# Minibinder swaps against an Actinomycetes PBS lyase

The binder covered a largely helical surface of a PBS lyase from Actinomycetes, where aromatic side chains lay among several arginines. All structures and outcomes here were computed, and none came from a measurement.

Target sequence: MNPQELAGRPVQEQRAAGRRLSQADLGEWAVAPVPEARSAVGYAMANVLPDGDPAPWDLVHRLVNDDDWTVREAATFGVRDALIAAYPVVVPGVRAWAGSTANDREHRAFLVVARQPSRQRPDAVAELTRMLRVPLSDPAPYVRKNVPFCLRYLARTHGRLLAGHLRAWAAEPDEWLQRACFGGLTDALAEAAPEAYPGIVATLRASEFRWVRAKAATV

Starting 64-residue minibinder: MNKEAKKAIKNFKEYMEDKEEYTKDEIESILFHYISLLDEFSDDEDDFKKDVKELKKILKESLE

This is the structural model for those sequences.
């Protein structure tokens, strides 16, 4: 099979092709002009990354930064599956995406992969949630648009854990981090942590940042 | 509806045609992911609500 054969083909065929790729093909397909072929490499990471070889992470880095959003998505889903399968082996590679030097596409990728394994890998959720601190403060629009979905999902799946973090984050003197907290202030959080929810809101209402105070007044 | 929202709905439908490879928790996570993309892509609240209803319809039909 050559990369051109995937042009216009549905996701399930891209995933199937990825599972069949040799290691020699991964590098070639990762730079192919057909986005579906690059996505096949992204999906293939589910089976490749658990082996613990550091070399494939160069391909992951390329794909997470791809110009085509569907390729970036395929890469994050491949990494998510690898995290579920082999958390200790895979998490060092994603930790870089949560760092202060990571770009907006990498911070966005971290928001996606941090929430997705929360039900399948509950042992990992505390660490992944702590690592959200830096991406949650990123002002880039691409990151900001995903923040509420990341936190809303965690509020549903691990609301008591998230409430503890929101309490701490709401008190930090960082406007973008405080803005992010509103993404977690849902009915699900209030039900999971009724004792913590009012205090988080009160902290945000007392914020030094005008936007945060104004938003807190509507909650 | 813009072309990115249409592409997102198409991709979600393709994931649901292959649902046997996902757990129920993974299906929920994929649904949330596509709701987030529709919120990012949609220009107004009425289109967003309509597009989210389409995602949920696709999911319901795939489970039948």
């Amino acid at each position: 099979m050559n990369p051109q054969e995937l042009a216009g083909r549905p996701v399930q065929e891209q995933r199937a092709a990825g599972r069949r790729l040799s290691q020699a093909d991964l590098g070639e397909w990762a730079v192919a002009p057909v986005p579906e072929a690059r996505s096949a490499v992204g999906y293939a990471m589910a089976n490749v990354l658990p082996d613990g070889d550091p070399a494939p992470w160069d391909l992951v880095h390329r794909l997470v930064n791809d110009d085509d959003w569907t390729v970036r998505e395929a890469a994050t889903f491949g990494v998510r599956d690898a995290l579920i399968a082999a958390y200790p082996v895979v998490v060092p590679g994603v930790r870089a995406w949560a760092g202060s030097t990571a770009n907006d596409r990498e911070h966005r990728a971290f928001l996606v992969v941090a929430r997705q394994p929360s039900r399948q890998r509950p042992d990992a959720v505390a660490e992944l949630t702590r690592m959200l601190r830096v991406p949650l403060s990123d002002p880039a629009p691409y990151v900001r648009k995903n923040v509420p979905f990341c936190l809303r999902y965690l509020a549903r799946t691990h609301g008591r854990l998230l409430a503890g973090h929101l309490r701490a984050w709401a008190a930090e003197p960082d406007e973008w981090l405080q803005r992010a907290c509103f993404g977690g202030l849902t009915d699900a959080l209030a039900e999971a942590a009724p004792e913590a929810y009012p205090g988080i809101v009160a902290t945000l209402r007392a914020s030094e940042f005008r936007w945060v105070r104004a938003k807190a007044a509507t909650v | 509806m813009n072309k990115e929202a249409k592409k997102a709905i198409k991709n979600f439908k393709e994931y649901m045609e292959d649902k046997e490879e996902y757990t129920k928790d993974e299906i929920e996570s994929i649904l949330f992911h596509y709701i987030s993309l529709l919120d990012e892509f949609s220009d107004d609240e009425d289109d967003f609500k309509k597009d989210v209803k389409e995602l949920k319809k696709i999911l319901k039909e795939s489970l039948e």

## Trial 1: p.His33Thr

Following p.His33Thr, the complex was predicted to be more stable than the starting one. In binder helix 2, histidine had hydrogen-bonded to target Glu73 and rested against Phe77 and Val112. The smaller threonine kept the Phe77 contact and bonded to target Arg115 instead, perhaps fitting this partly polar site better. This variant became the working design.

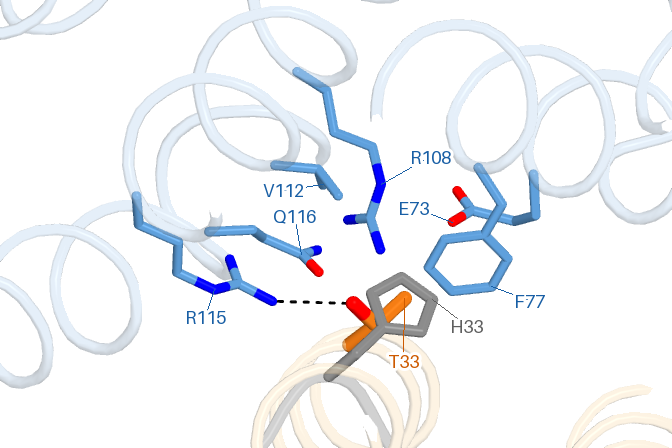
The p.His33Thr swap, old side chain gray and new orange, with target Glu73, Phe77 and Arg115 in blue. The close-ups each come from a single predicted structure, whose polar contacts are dashed; the discussion ignores those that don't recur across predictions.

## Trial 2: p.Glu26Ser + p.Leu37Pro

Under p.Glu26Ser + p.Leu37Pro, predicted binding was far worse, and both swaps were dropped. Binder Glu26 had sat near the like-charged target Asp81, and binder Leu37 against target Trp69, Glu73 and Arg108. The variant could not be placed reliably. Proline probably disrupted helix 2, outweighing any relief of repulsion.

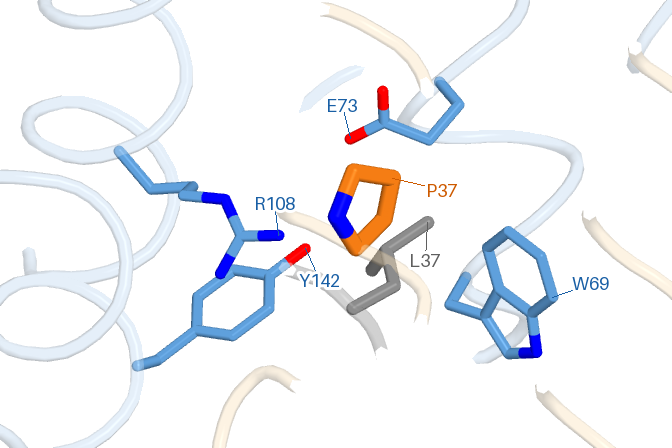
The p.Leu37Pro swap beside target Trp69, Glu73 and Arg108.

## Trial 3: p.Glu14Ile + p.Glu40Lys

The computed outcome for p.Glu14Ile + p.Glu40Lys was a large loss against the working design, which was retained. Binder Glu14 had hydrogen-bonded to the backbone of target Val11, and binder Glu40 had touched target Tyr142. No dependable binding arrangement emerged. Isoleucine's side chain cannot hydrogen-bond, and lysine added positive charge near a basic patch, so either could have hurt.

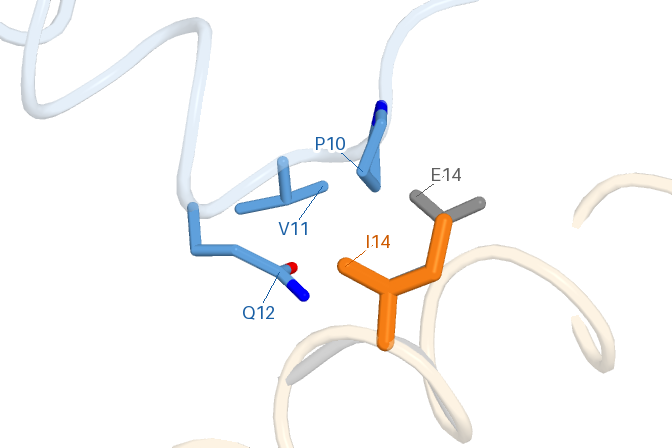
The p.Glu14Ile swap, overlaid on the earlier design's pose, with target Pro10, Val11 and Gln12.

## Trial 4: p.Glu28Trp

The p.Glu28Trp variant's modelled binding paralleled the working design's, and it was not adopted. A salt bridge from helix 2 to target Arg156 gave way to a glancing contact, suggesting that this charge pair was dispensable.

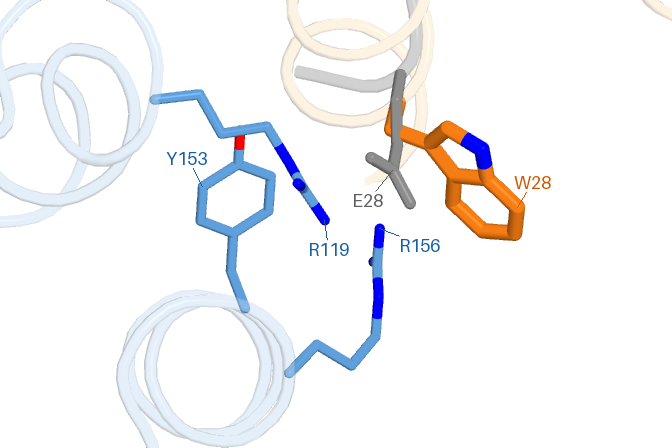
The p.Glu28Trp swap near target Arg119, Tyr153 and Arg156.

## Trial 5: p.Lys7Arg + p.Asp39Met

The p.Lys7Arg + p.Asp39Met swaps left predicted affinity about the same and were not kept. In helix 1, arginine preserved lysine's salt bridge to target Asp68 and bonded to Thr70, but lost contact with Trp69. In helix 2, methionine traded a salt bridge with target Lys145 for a backbone hydrogen bond and contact with target Phe149. These exchanges may have balanced out.

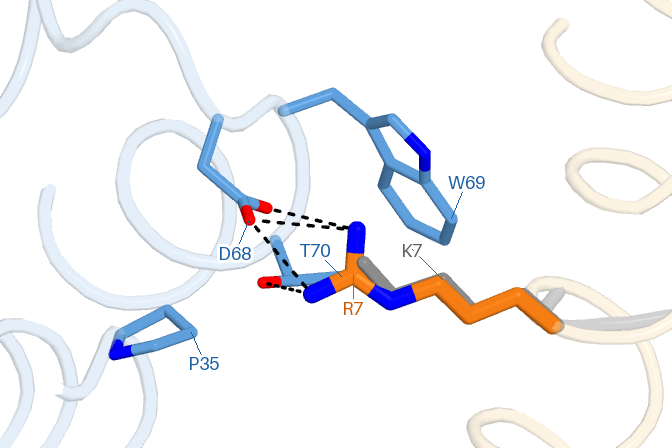
The p.Lys7Arg swap with target Asp68, Trp69 and Thr70.

## Trial 6: p.Glu21Asp + p.Phe41Gly

The predicted effect of p.Glu21Asp + p.Phe41Gly on binding was strongly negative, so the working design stood. Binder Glu21 had only grazed target Arg15, whereas binder Phe41 had leaned on target Trp69. The variant's placement was uncertain. Glycine, which removes the ring and loosens helices, seemed the likelier cause, though it was not tested alone.

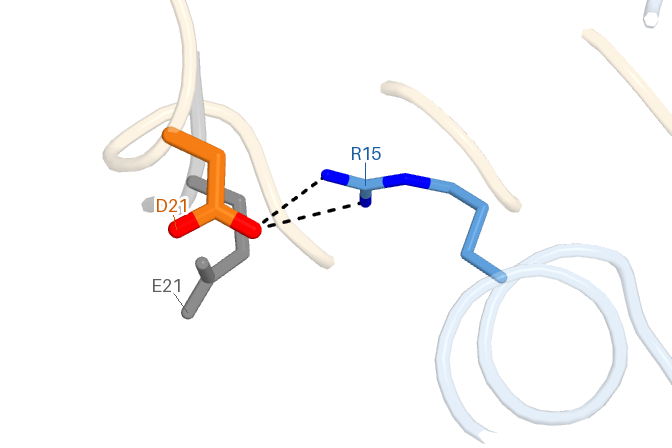
The p.Glu21Asp swap near target Arg15.

## Trial 7: p.Tyr15Trp + p.Ser29Asn + p.Ser36Ala

Following p.Tyr15Trp + p.Ser29Asn + p.Ser36Ala, the modelled complex was about equally stable, and the set was left behind. In helix 1, tryptophan lost tyrosine's hydrogen bond to target Tyr43 but reached Arg15. In helix 2, asparagine gave up hydrogen bonds to target Arg115 and Gln116, and alanine those to target Arg108 and Asn146. Broader packing may have offset the polar losses.

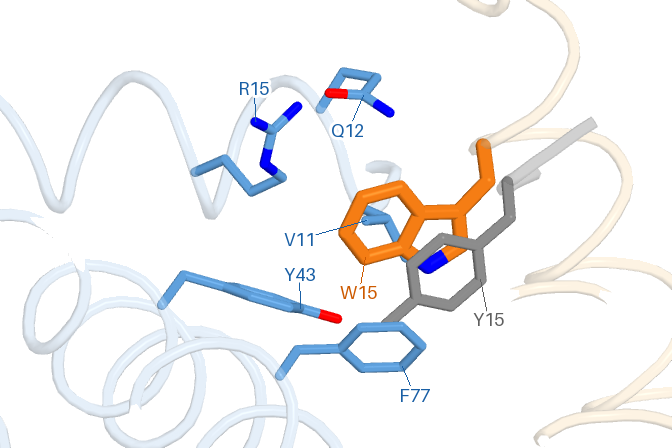
The p.Tyr15Trp swap among target Val11, Arg15, Tyr43 and Phe77.

## Trial 8: p.Asn11Tyr + p.Tyr15Trp

Under p.Asn11Tyr + p.Tyr15Trp, predicted binding was far better, and both joined the working design. Binder Asn11 had scarcely reached the surface, but tyrosine lay against target Val11 and Thr70 and hydrogen-bonded to Gln14. One helical turn away, tryptophan again covered target Val11, Arg15, Tyr43 and Phe77. The two rings plausibly filled this region together. Since tryptophan had brought no net gain in trial 7, tyrosine or the pairing probably mattered, although neither swap was isolated.

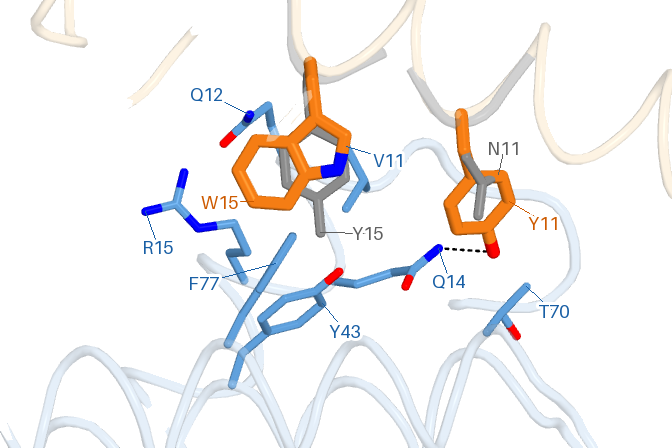
The p.Asn11Tyr + p.Tyr15Trp swaps with target Val11, Gln14, Tyr43, Thr70 and Phe77.

## Trial 9: p.Ala8Gly

The computed binding outcome for p.Ala8Gly was a loss against the working design, so alanine stayed. Its methyl group had nestled against target Trp69, which glycine hardly reached. Lost packing and a more flexible helix 1 were both plausible causes.

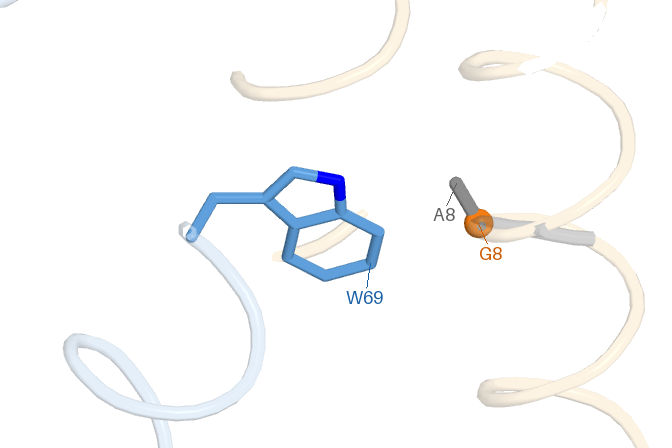
The p.Ala8Gly swap beside target Trp69.

## Trial 10: p.Asp18Leu + p.Tyr22Ser

The p.Asp18Leu + p.Tyr22Ser variant underperformed the working design in predicted binding and was discarded. Leucine touched target Gln12, as aspartate had. In the binder's loop, Tyr22 had hydrogen-bonded to target Gln12 and Arg15, while serine made no lasting contact, probably being too short.

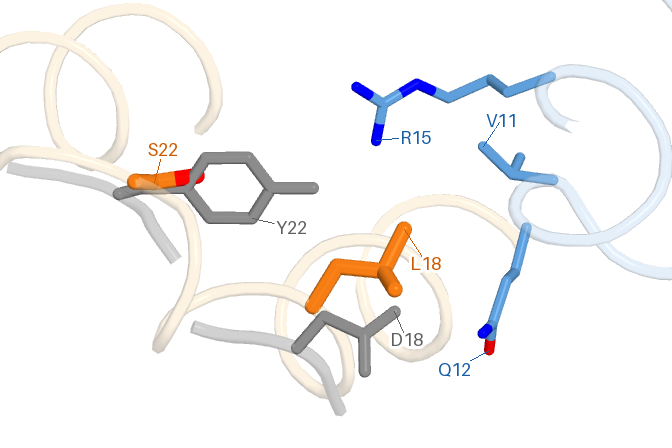
The p.Asp18Leu + p.Tyr22Ser swaps near target Val11, Gln12 and Arg15.

## Trial 11: p.Glu4Asp + p.Ser29Asn + p.Ile35Lys

The p.Glu4Asp + p.Ser29Asn + p.Ile35Lys swaps boosted predicted affinity, and all entered the working design. Aspartate kept glutamate's hydrogen bond to target Trp69, while lysine largely gave up isoleucine's contact with target Phe149. Serine had bonded to target Arg115 and Gln116; asparagine bonded to Arg115, the Gln116 backbone and also Tyr153. Binder Thr33 gained a bond to target Gln116 too. This polar network may explain the gain, though asparagine had not formed it in trial 7 and was never tried alone.

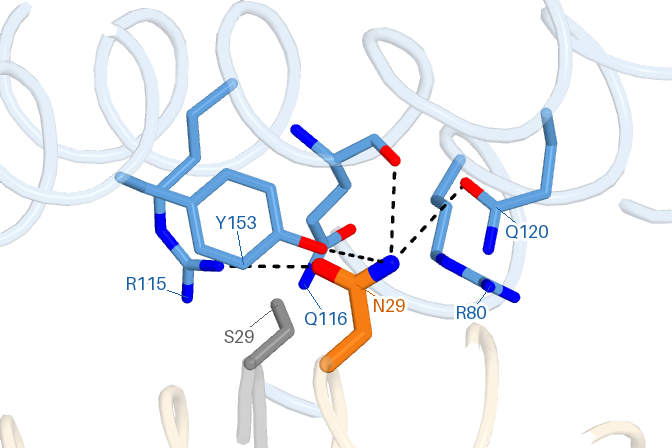
The p.Ser29Asn swap with target Arg115, Gln116 and Tyr153.

## Trial 12: p.Asp4Val + p.Asn29His

The modelled effect of p.Asp4Val + p.Asn29His on binding was strongly negative, and neither was kept. Valine touched target Trp69 without aspartate's hydrogen bond. Histidine lay against target Phe77, Arg80 and Gln116 without asparagine's bonds, and binder Thr33 lost its own to target Arg115 and Gln116. Packing apparently could not replace these polar links.

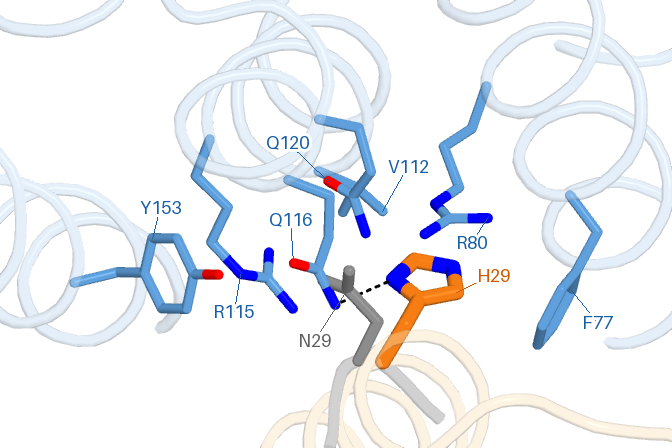
The p.Asn29His swap among target Phe77, Arg80, Arg115 and Gln116.

## Trial 13: p.Asp18Arg + p.Glu21Asp

Following p.Asp18Arg + p.Glu21Asp, the complex was predicted to be about as stable, leaving the working design unchanged. Binder position 18 still touched target Gln12 despite its reversed charge, and position 21 lost only a faint contact with target Arg15. This end of helix 1 appeared tolerant.

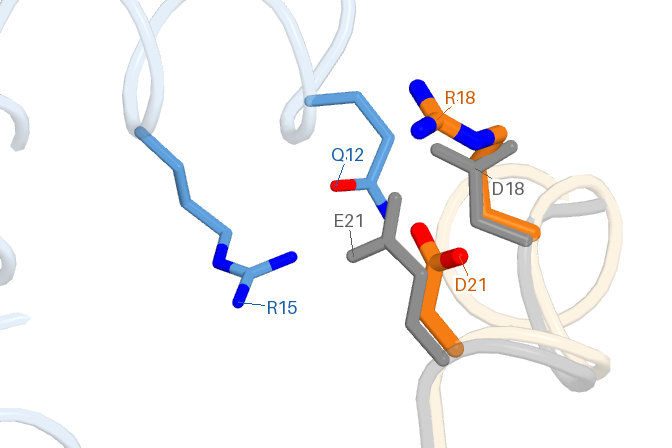
The p.Asp18Arg + p.Glu21Asp swaps near target Gln12 and Arg15.

## Trial 14: p.Glu14Asp + p.Asp25Ala

Under p.Glu14Asp + p.Asp25Ala, computed binding was essentially unaffected, and the pair was not carried forward. The shorter acid kept the hydrogen bond to target Val11's backbone and added a backbone bond with Gln12. Alanine touched target Arg119 as aspartate had, suggesting that binder position 25 did not need a charge.

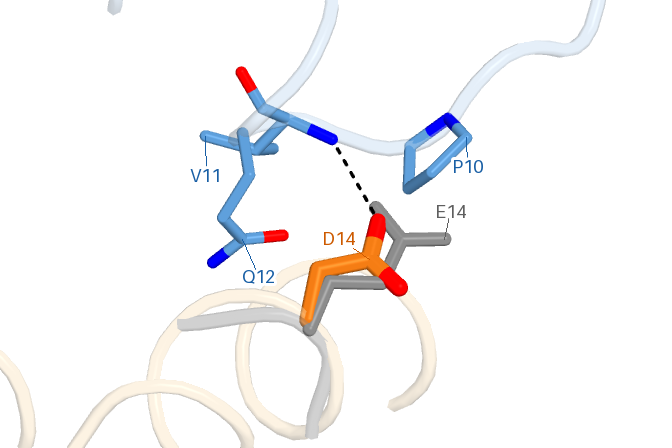
The p.Glu14Asp swap beside target Pro10, Val11 and Gln12.

## Trial 15: p.Asp25Asn + p.Phe41Tyr

The predicted binding outcome for p.Asp25Asn + p.Phe41Tyr was a large loss, and the working design was retained. Asparagine still touched target Arg119, while tyrosine stayed against target Trp69 and added a hydrogen bond to Arg72. The contacts did not explain the loss.

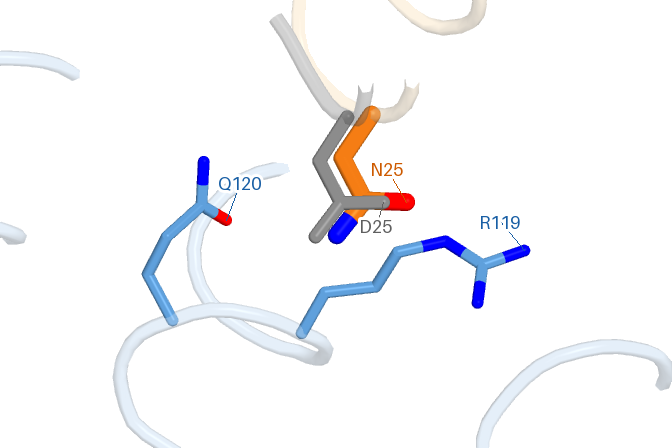
The p.Asp25Asn swap with target Arg119 and Gln120.

## Trial 16: p.Tyr22Ile + p.Glu40Asp + p.Phe41Met

The p.Tyr22Ile + p.Glu40Asp + p.Phe41Met variant underperformed the working design in modelled binding and was set aside. Aspartate preserved the salt bridge to target Arg108, and methionine the contact with target Trp69. Isoleucine lost tyrosine's bonds to target Gln12 and Arg15, a possible cause shared with trial 10.

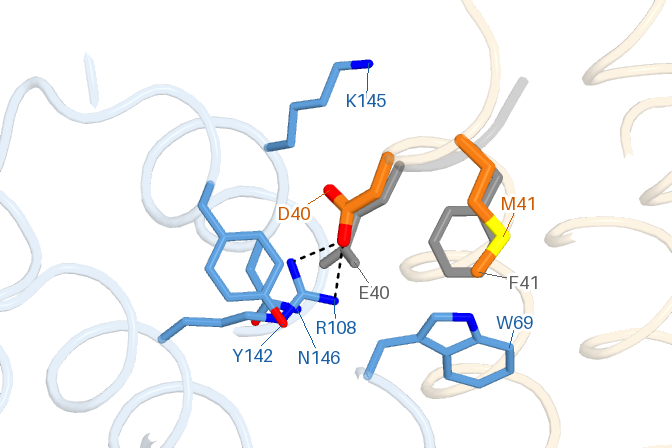
The p.Glu40Asp + p.Phe41Met swaps near target Trp69, Arg108 and Tyr142.

## The resulting design

The best design came from trial 11 and was predicted to bind far better than the start, with a confidently modelled interface. It carried p.Glu4Asp + p.Asn11Tyr + p.Tyr15Trp + p.Ser29Asn + p.His33Thr + p.Ile35Lys.

Final sequence: MNKDAKKAIKYFKEWMEDKEEYTKDEIENILFTYKSLLDEFSDDEDDFKKDVKELKKILKESLE

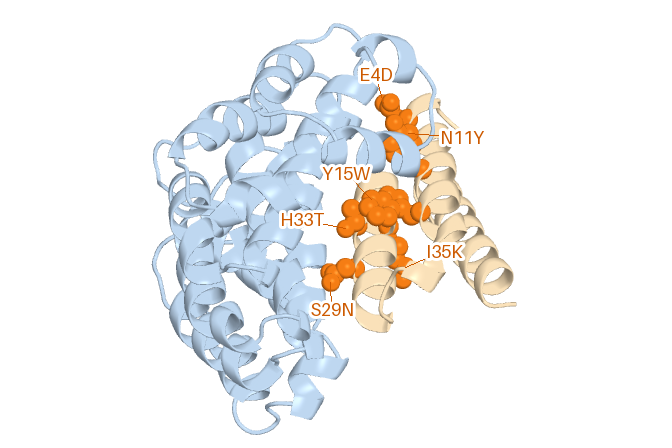
The whole final complex, with the target pale blue, the binder pale orange and side chains that differ from the start as orange spheres.

## What the target wanted from a binder

The predictions favored large aromatics together at binder positions 11 and 15, over target Val11 and its neighbors. In helix 2 they favored compact hydrogen-bonding residues facing target Arg115 and Gln116: threonine at 33 and, less certainly, asparagine at 29. They also supported keeping binder Ala8 and Phe41 against target Trp69, along with leucine at binder position 37, tyrosine at 22 and acids at 14 and 40, although only Ala8 among these was tested alone. Binder positions 18, 21 and 28 appeared more permissive.

The predictions argued against glycine or proline in the contacting helices, and against giving up the hydrogen bonds of binder positions 22 and 29 for nonpolar or poorly bonding side chains. An extra hydrogen bond, as with tyrosine at binder position 41, did not guarantee a predicted gain.